Nanobody edits against an SCP domain-containing protein from Rotaria

An arginine near the end of a helix was the most distinctive residue of the site on this target, an SCP domain-containing protein from Rotaria (the sequence may cover only one domain). The binder was a nanobody of 114 residues. All structures and outcomes below came from computation, and no affinity was measured.

Target sequence: MKRQLLRIIFLTFFVFSNAELLNHNKDSVEKSSIHHVAHLSLTRKEISRFTPAHRTFQNDALKIHNILRARHCVSPLVLDEEMNIRAQIYAEHLAEKDGKLIHSTDRNDRFGENLYAITRKTPITNLAAEKVVRTWYDEIQFYDYNKPVYNASTGHFTQIVWRESKILGVGYASARKGAKMFVVAQYGPAGNHRFKFSTNVLKPEC

Starting nanobody: DVQLQESGGGLVQAGGSLRLSCAASGSLSSMEFVGWWRQAPGKEREFVARITSKGKISLADSVKGRFTISIDSAENTLALQMNRLKPEDTAVYYCFAVKDDMYWGQGTQVTVSS

Modelled complex:
């Protein structure tokens, strides 16, 4: 899978732009509350974007990442709420377009990204985060530790175990009335930097 | 849920030895692997030692030849024997275990005075 390197920060800019829309139609605290409520509703809607199912998925994804990272003797990741929001917004973007998997863009390569999509004939009711993460990790079978370089067939695995990555964000969204799901994982600092594989992708059972 | 409890930390002079122990609420032999991490002041948590269910041992380069990891099956405890301690070994030492999740102890302080 080819990575796109352009960062998407439109949510942060959009949220701050809307947050600057203060009371425009009232003279009392209650009228100021209309614009403050609109501002707070947008912020609360974005913060409350995650259902309990999303939180379970995020925690399960973190759990399996950290089990796999421990096999490679690298420190555990931590979920980051801003990165969860970013990953979720991108998952929703992918689901809205319902097209090919295309990486989000980051001009400075600040965030790594793993993408997953699955399509069924009926609504998907029970996609496990562990299945998704292990699908990415199983690329380890193609990784050559004697030639520790980027390879498109191993890039999901190497990002999962990348030693210098510290934080994780996870989102998912559905298309086709639930028959297609997109999962987005994002990592900071980004992995898969050229020339850093030997120090960042350690052998299992190190 | 697996609970882990470390013991055996303390203050020791450089060149000395300490033995850390970790008691587990579940059978250590049922874990995929168990081991030790440490975190020095102002530093990130770093790997120290691990032993797998098949008995394979891994040690960080900084402790090879000085530290020994073992499991006492009769007592169901994980141990870390630390010899020829250096001031650089000063850290909080964490027991960890992996099964269906990753479990950590609360940590035990090891201080090596020069």
């Amino acid at each position: 899978m080819k990575r796109q390197l352009l960062r998407i920060i439109f949510l942060t800019f959009f949220v701050f732009s809307n947050a600057e829309l203060l009371n425009h139609n009232k003279d009392s605290v209650e009228k100021s509350s209309i614009h403050h409520v609109a501002h707070l509703s947008l912020t609360r809607k974005e913060i409350s974007r995650f259902t309990p199912a999303h939180r379970t998925f995020q925690n399960d994804a973190l759990k399996i990442h950290n089990i796999l990272r421990a096999r490679h003797c690298v420190s555990p990741l931590v979920l980051d709420e801003e990165m969860n929001i970013r990953a979720q917004i991108y998952a929703e973007h992918l689901a809205e377009k319902d097209g090919k998997l295309i990486h989000s863009t980051d001009r400075n390569d600040r965030f790594g990204e793993n993408l997953y999509a699955i399509t069924r004939k009926t609504p998907i009711t029970n996609l496990a985060a562990e299945k998704v993460v292990r699908t990415w990790y199983d690329e380890i079978q193609f990784y050559d530790y004697n030639k520790p370089v980027y390879n498109a067939s191993t890039g999901h695995f190497t990002q999962i175990v990348w030693r210098e990555s510290k934080i994780l964000g996870v989102g998912y969204a559905s298309a086709r009335k639930g028959a297609k799901m997109f999962v987005v994982a994002q990592y900071g600092p980004a992995g898969n930097h050229r020339f850093k594989f030997s120090t960042n992708v350690l052998k299992p059972e190190c | 849920d697996v609970q882990l409890q470390e013991s055996g930390g303390g203050l020791v002079q450089a060149g000395g030895s300490l033995r850390l122990s970790c008691a587990a609420s579940g059978s250590l032999s049922s874990m995929e692997f168990v081991g030790w991490w440490r975190q020095a002041p102002g530093k990130e948590r770093e790997f120290v030692a691990r032993i797998t269910s098949k008995g394979k041992i891994s040690l960080a380069d900084s402790v090879k030849g000085r530290f020994t990891i073992s499991i006492d099956s009769a007592e169901n405890t994980l141990a870390l024997q630390m010899n020829r301690l250096k001031p650089e070994d000063t850290a909080v030492y964490y027991c960890f275990a992996v099964k269906d999740d990753m479990y950590w102890g609360q940590g035990t302080q090891v201080t090596v005075s020069s």

Residues are numbered sequentially along each chain, without an antibody numbering scheme. The arginine was R71, on a helical stretch of the target with K63, N66, I67, A70 and H72. The site also included the loop from C73 to P76, the strand residue K166, and the tail of P204, E205 and C206.

At the start, the binder's CDR1 and CDR3 lay against the helix, while CDR2 reached both the helix end and the tail. Framework residues W37, R45 and F47 met the target's loop, and E44 formed a salt bridge with the target's K166. Each round made one edit to the running best, which was initially this design.

1. The edit F33->Y, in CDR1, decreased predicted affinity and was dropped. Phenylalanine had packed against the target's A70 and R71. Tyrosine kept that packing and added hydrogen bonds to the backbone of I67 and R71, so the contacts alone did not explain the decline. One possibility is that those bonds failed to repay the cost of removing water from the hydroxyl.

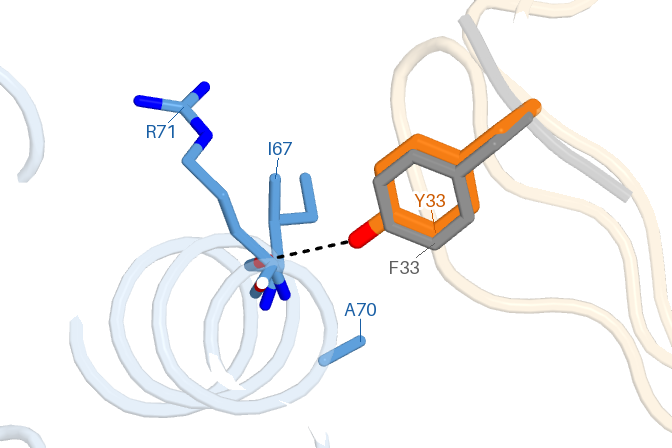
The F33->Y edit beside target residues I67, A70 and R71, with the old side chain in gray, the new one in orange and the target's residues in blue. Throughout, dashed lines are the polar contacts of just the one model drawn; the text counts only contacts that most of the models share.

2. With K99->R in CDR3, the modelled interface was essentially unchanged, and lysine stayed. Neither side chain made lasting contact with the target, which probably explains why exchanging one positive residue for another mattered so little.

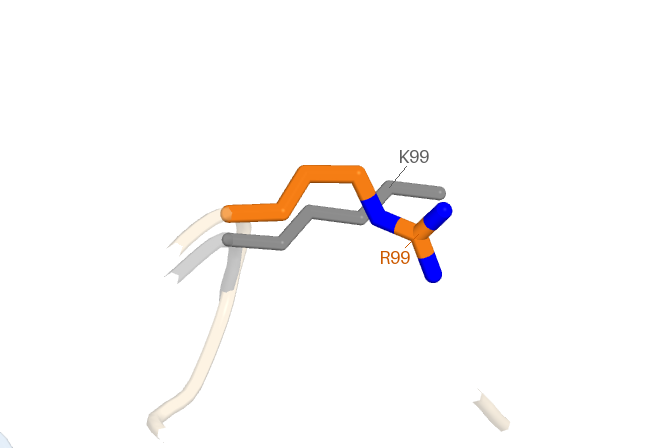
The K99->R edit, with no target residue near enough to be drawn.

3. D100->N, also in CDR3, left predicted affinity about level and was not kept. Aspartate had only grazed the target's I67, and asparagine brushed K63 and I67. The negative charge at this peripheral position appeared dispensable.

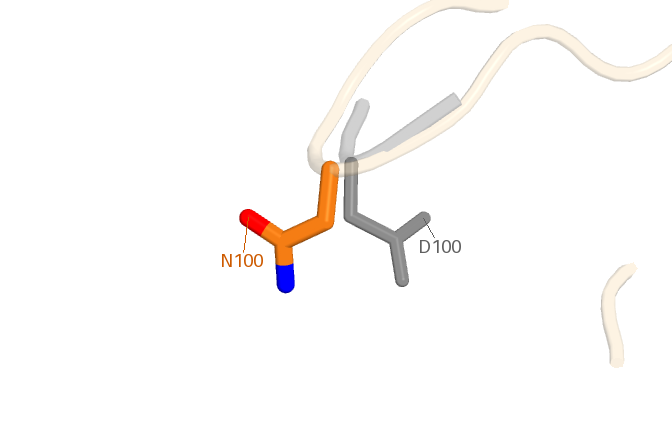
The D100->N edit, with no target residue within drawing range.

4. At the next CDR3 position, D101->G made the modelled interface deteriorate sharply and was discarded. Aspartate had rested against the target's K63 and formed a salt bridge with it, whereas glycine made only glancing contact with K63 and I67. Losing both the charge pair and the packing was the likely cause, perhaps compounded by a more flexible loop.

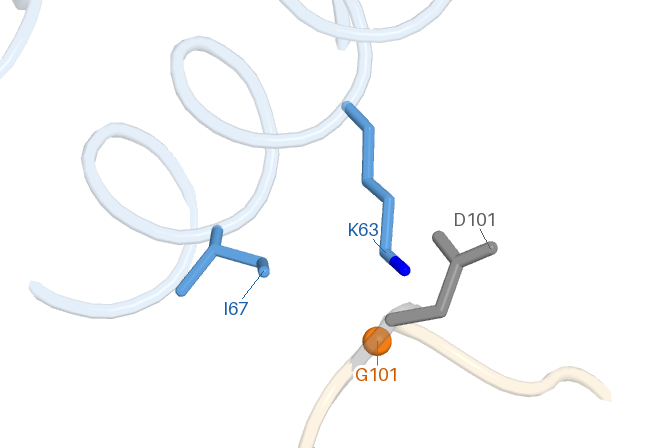
The D101->G edit with target residues K63 and I67.

5. R50->G, in CDR2, was expected to hurt binding severely, so arginine remained. Its side chain had donated hydrogen bonds to the backbone of the target's A70 and R71. Carbonyls at the end of a helix often lack partners within it and suit a positively charged donor. Glycine had no side chain to offer them, and the variant could not be placed reliably on the target.

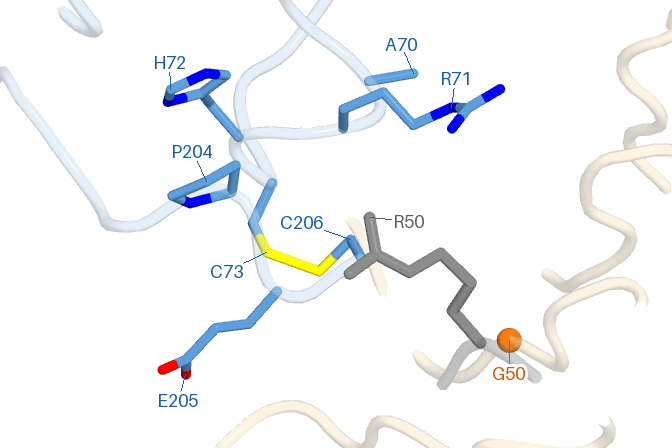
The R50->G edit with target residues A70 to C73 and P204 to C206.

6. Predicted affinity also decreased steeply with R50->L, which was set aside. Leucine supplied bulk but could not replace arginine's hydrogen bonds to the target backbone, and the binding pose was again uncertain. Filling the space with hydrocarbon was apparently not enough.

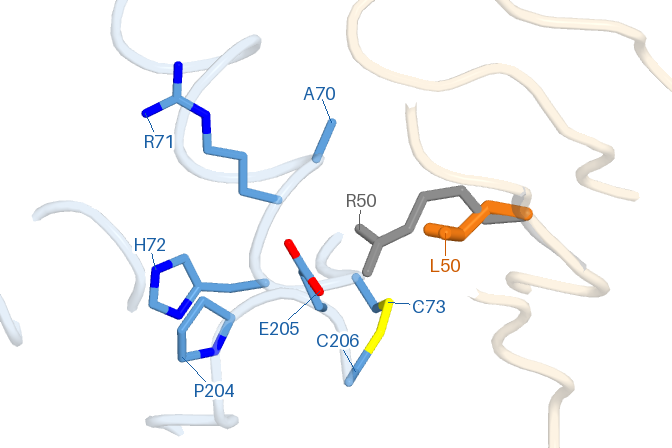
The R50->L variant laid onto the earlier design's pose, with target residues A70 to C73 and P204 to C206.

7. Under D101->Q the modelled interface deteriorated, and aspartate was retained. Glutamine still leaned on the target's K63 but, being neutral, formed no salt bridge. The decline was smaller than with glycine, suggesting that the packing had some value and the charge added more.

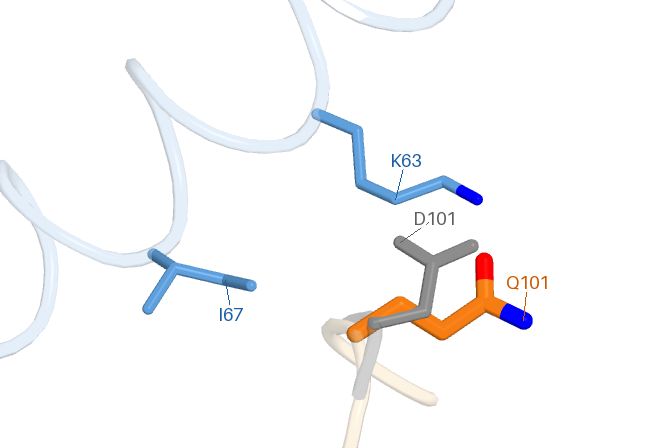
The D101->Q edit with target residues K63 and I67.

8. R50->I caused a large decrease in predicted affinity and was rejected. Arginine's bonds to the backbone of the target's A70 and R71 gave way to a complex with no dependable pose. Like leucine, the branched, nonpolar isoleucine presumably had nothing to offer the carbonyls there.

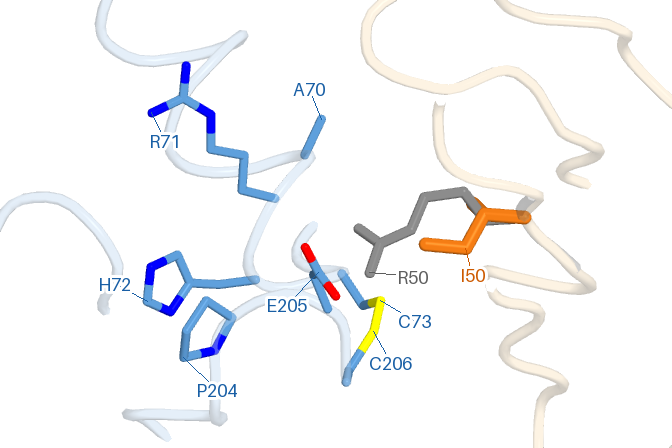
The R50->I variant laid onto the earlier design's pose, with target residues A70 to C73 and P204 to C206.

9. R50->K increased predicted affinity, and this variant became the running best. Where arginine had bonded to the backbone of the target's A70 and R71, lysine bonded to that of R71 and P204 and packed against C73. Elsewhere, the binder's W37 exchanged contact with C73 for P76, and its S58 settled against C206. Lysine seemed to preserve the long, positive donor that glycine, leucine and isoleucine lacked, while linking the target's helix end to its tail.

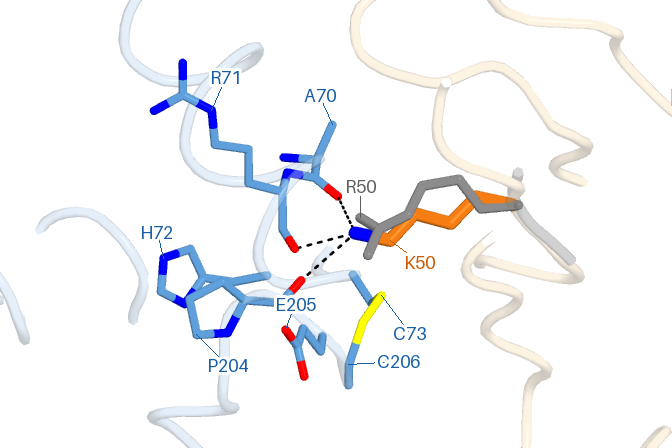
The R50->K edit with target residues A70 to C73 and P204 to C206.

10. Against the new running best, F33->L was expected neither to help nor to hurt, and phenylalanine stayed. Leucine kept the packing on the target's R71 but lost that on A70. The binder's W37 shifted from P76 back to C73, and its E44 stopped packing against K166. An aromatic ring was apparently optional if a nonpolar side chain could still reach R71.

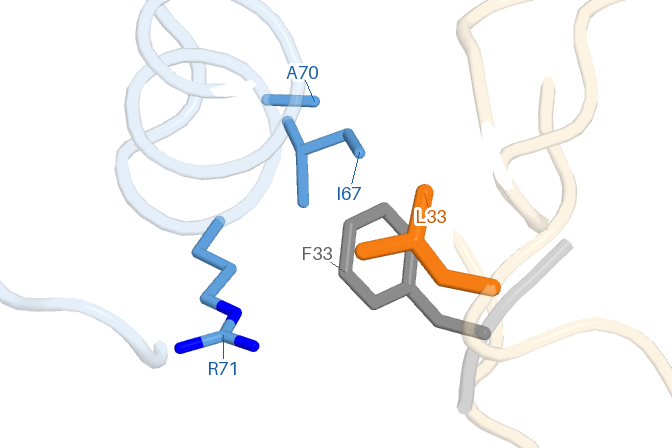
The F33->L edit with target residues I67, A70 and R71.

11. The modelled interface deteriorated greatly with F33->V, which was not carried forward. Phenylalanine had covered the target's A70 and R71, but the valine variant found no convincing position on the target. Valine is shorter than leucine and branches next to the backbone, so it may have been unable to reach R71.

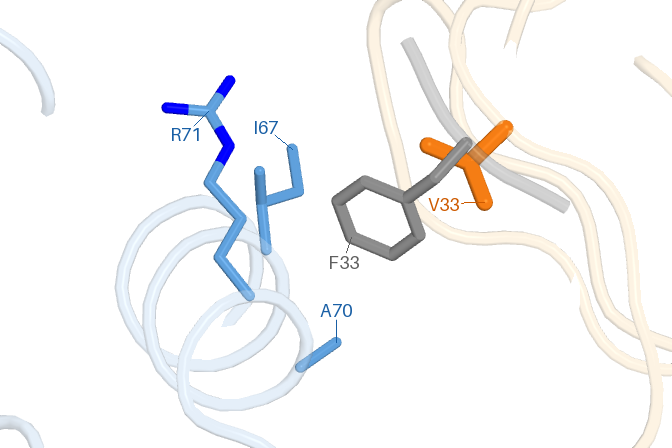
The F33->V edit with target residues I67, A70 and R71.

12. D100->S made no appreciable difference to predicted affinity, so the running best stood. Serine, like aspartate, merely skimmed the target's I67. Together with the asparagine result, this suggested that the position accepted small polar residues with or without a charge.

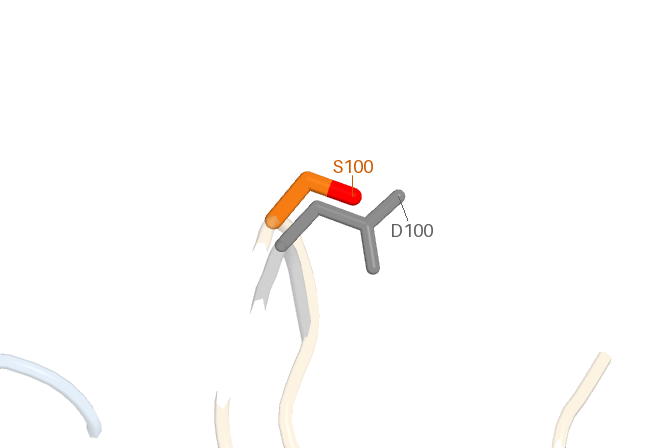
The D100->S edit, with no target residue close enough to appear.

13. In CDR1, E32->L was expected to hurt badly and was dropped. Glutamate had formed a salt bridge with the target's R71, while leucine held no stable contact. A nonpolar group cannot complement arginine's charge, and the missing pair probably accounted for the loss.

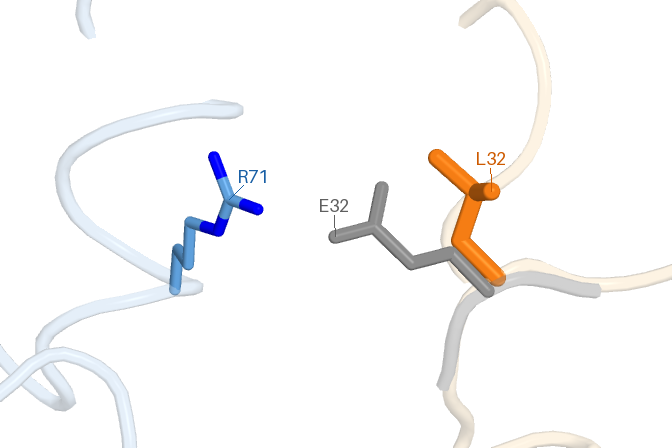
The E32->L edit with target residue R71.

14. The modelled interface improved with F96->I, at the base of CDR3, and the edit joined K50 in the running best. Phenylalanine had made only faint contact with the target's A70, and isoleucine made none that persisted. The binder's E44 gained packing on the target's S75, while its W37 lost contact with V74, S75 and P76. These contacts did not clearly explain the gain, though the smaller side chain may have let the framework settle differently.

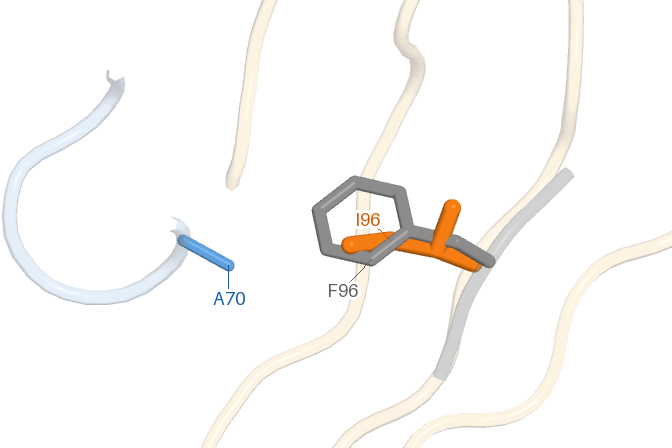
The F96->I edit with target residue A70.

15. Predicted affinity held roughly steady with M102->L in CDR3, and methionine was kept. By this point it lay across the target's N66, I67 and A70, whereas leucine packed only on N66. The narrower coverage had no evident cost, hinting that this spot on the helix tolerated some variation in nonpolar shape.

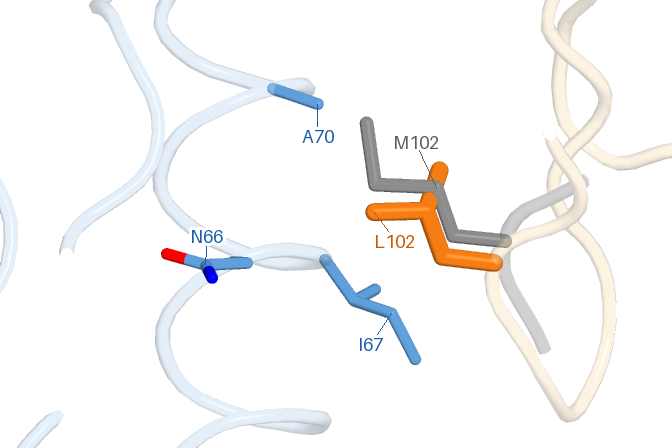
The M102->L edit with target residues N66, I67 and A70.

16. S58->R, in CDR2, decreased predicted affinity and was not adopted. Serine had hydrogen-bonded to the backbone of the target's E205 and packed against C206. Arginine kept the backbone bond and added packing and a salt bridge with E205, but lost C206. An exposed charge pair may have been worth less than the close fit of a small residue against the tail.

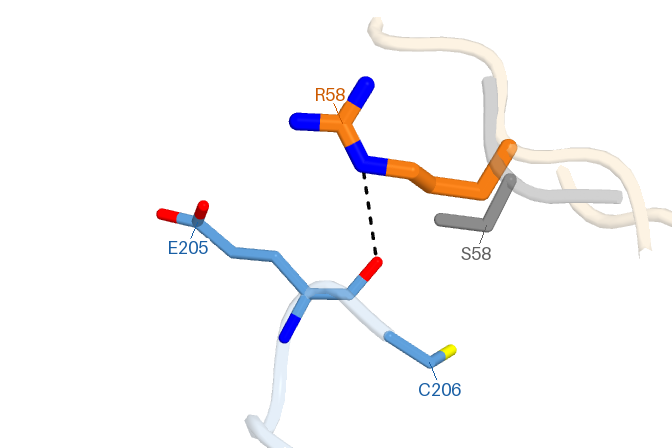
The S58->R edit with target residues E205 and C206.

17. D101->E left the modelled interface about as good as before, and aspartate stayed. Both acids formed the salt bridge with the target's K63. Given the declines with glycine and glutamine, negative charge appeared to matter more here than exact length.

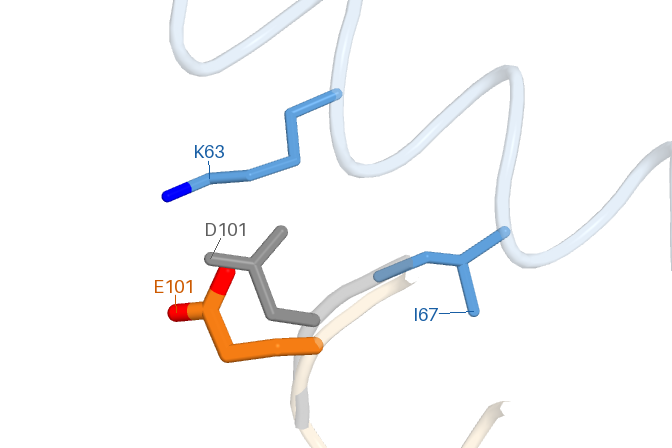
The D101->E edit with target residues K63 and I67.

The best design overall carried R50->K and F96->I. Its predicted affinity was higher than that of the starting nanobody, and its interface was modelled with confidence.

Final nanobody: DVQLQESGGGLVQAGGSLRLSCAASGSLSSMEFVGWWRQAPGKEREFVAKITSKGKISLADSVKGRFTISIDSAENTLALQMNRLKPEDTAVYYCIAVKDDMYWGQGTQVTVSS

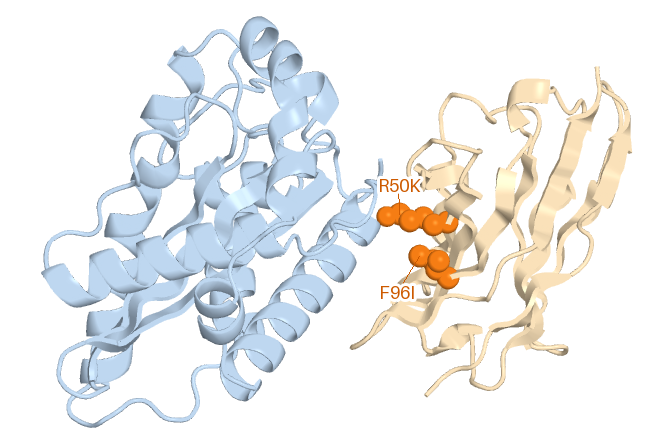
The whole final complex, with the target in pale blue, the binder in pale orange and the side chains that differ from the start as orange spheres.

For this target, the predictions favored a long, positive hydrogen-bond donor at binder position 50, with lysine ahead of arginine, to meet the backbone of the target's R71 and P204. They favored acids opposite the helix's positive residues: glutamate at 32 for R71, and aspartate or glutamate at 101 for K63. Position 33 suited phenylalanine or leucine against R71, position 58 suited the small serine against the tail, and position 96 did better with isoleucine than phenylalanine.

Positions 99, 100 and 102 tolerated the modest substitutions tried. Framework residues W37, E44, R45 and F47 also contacted the target in the final model, but their importance went untested.

The predictions argued against glycine or nonpolar residues at 50, removing the charge at 32 or 101, valine or tyrosine at 33, and arginine at 58. Those last two side chains both added polar contacts yet lowered predicted affinity, so an extra bond was not in itself a sign of a better design.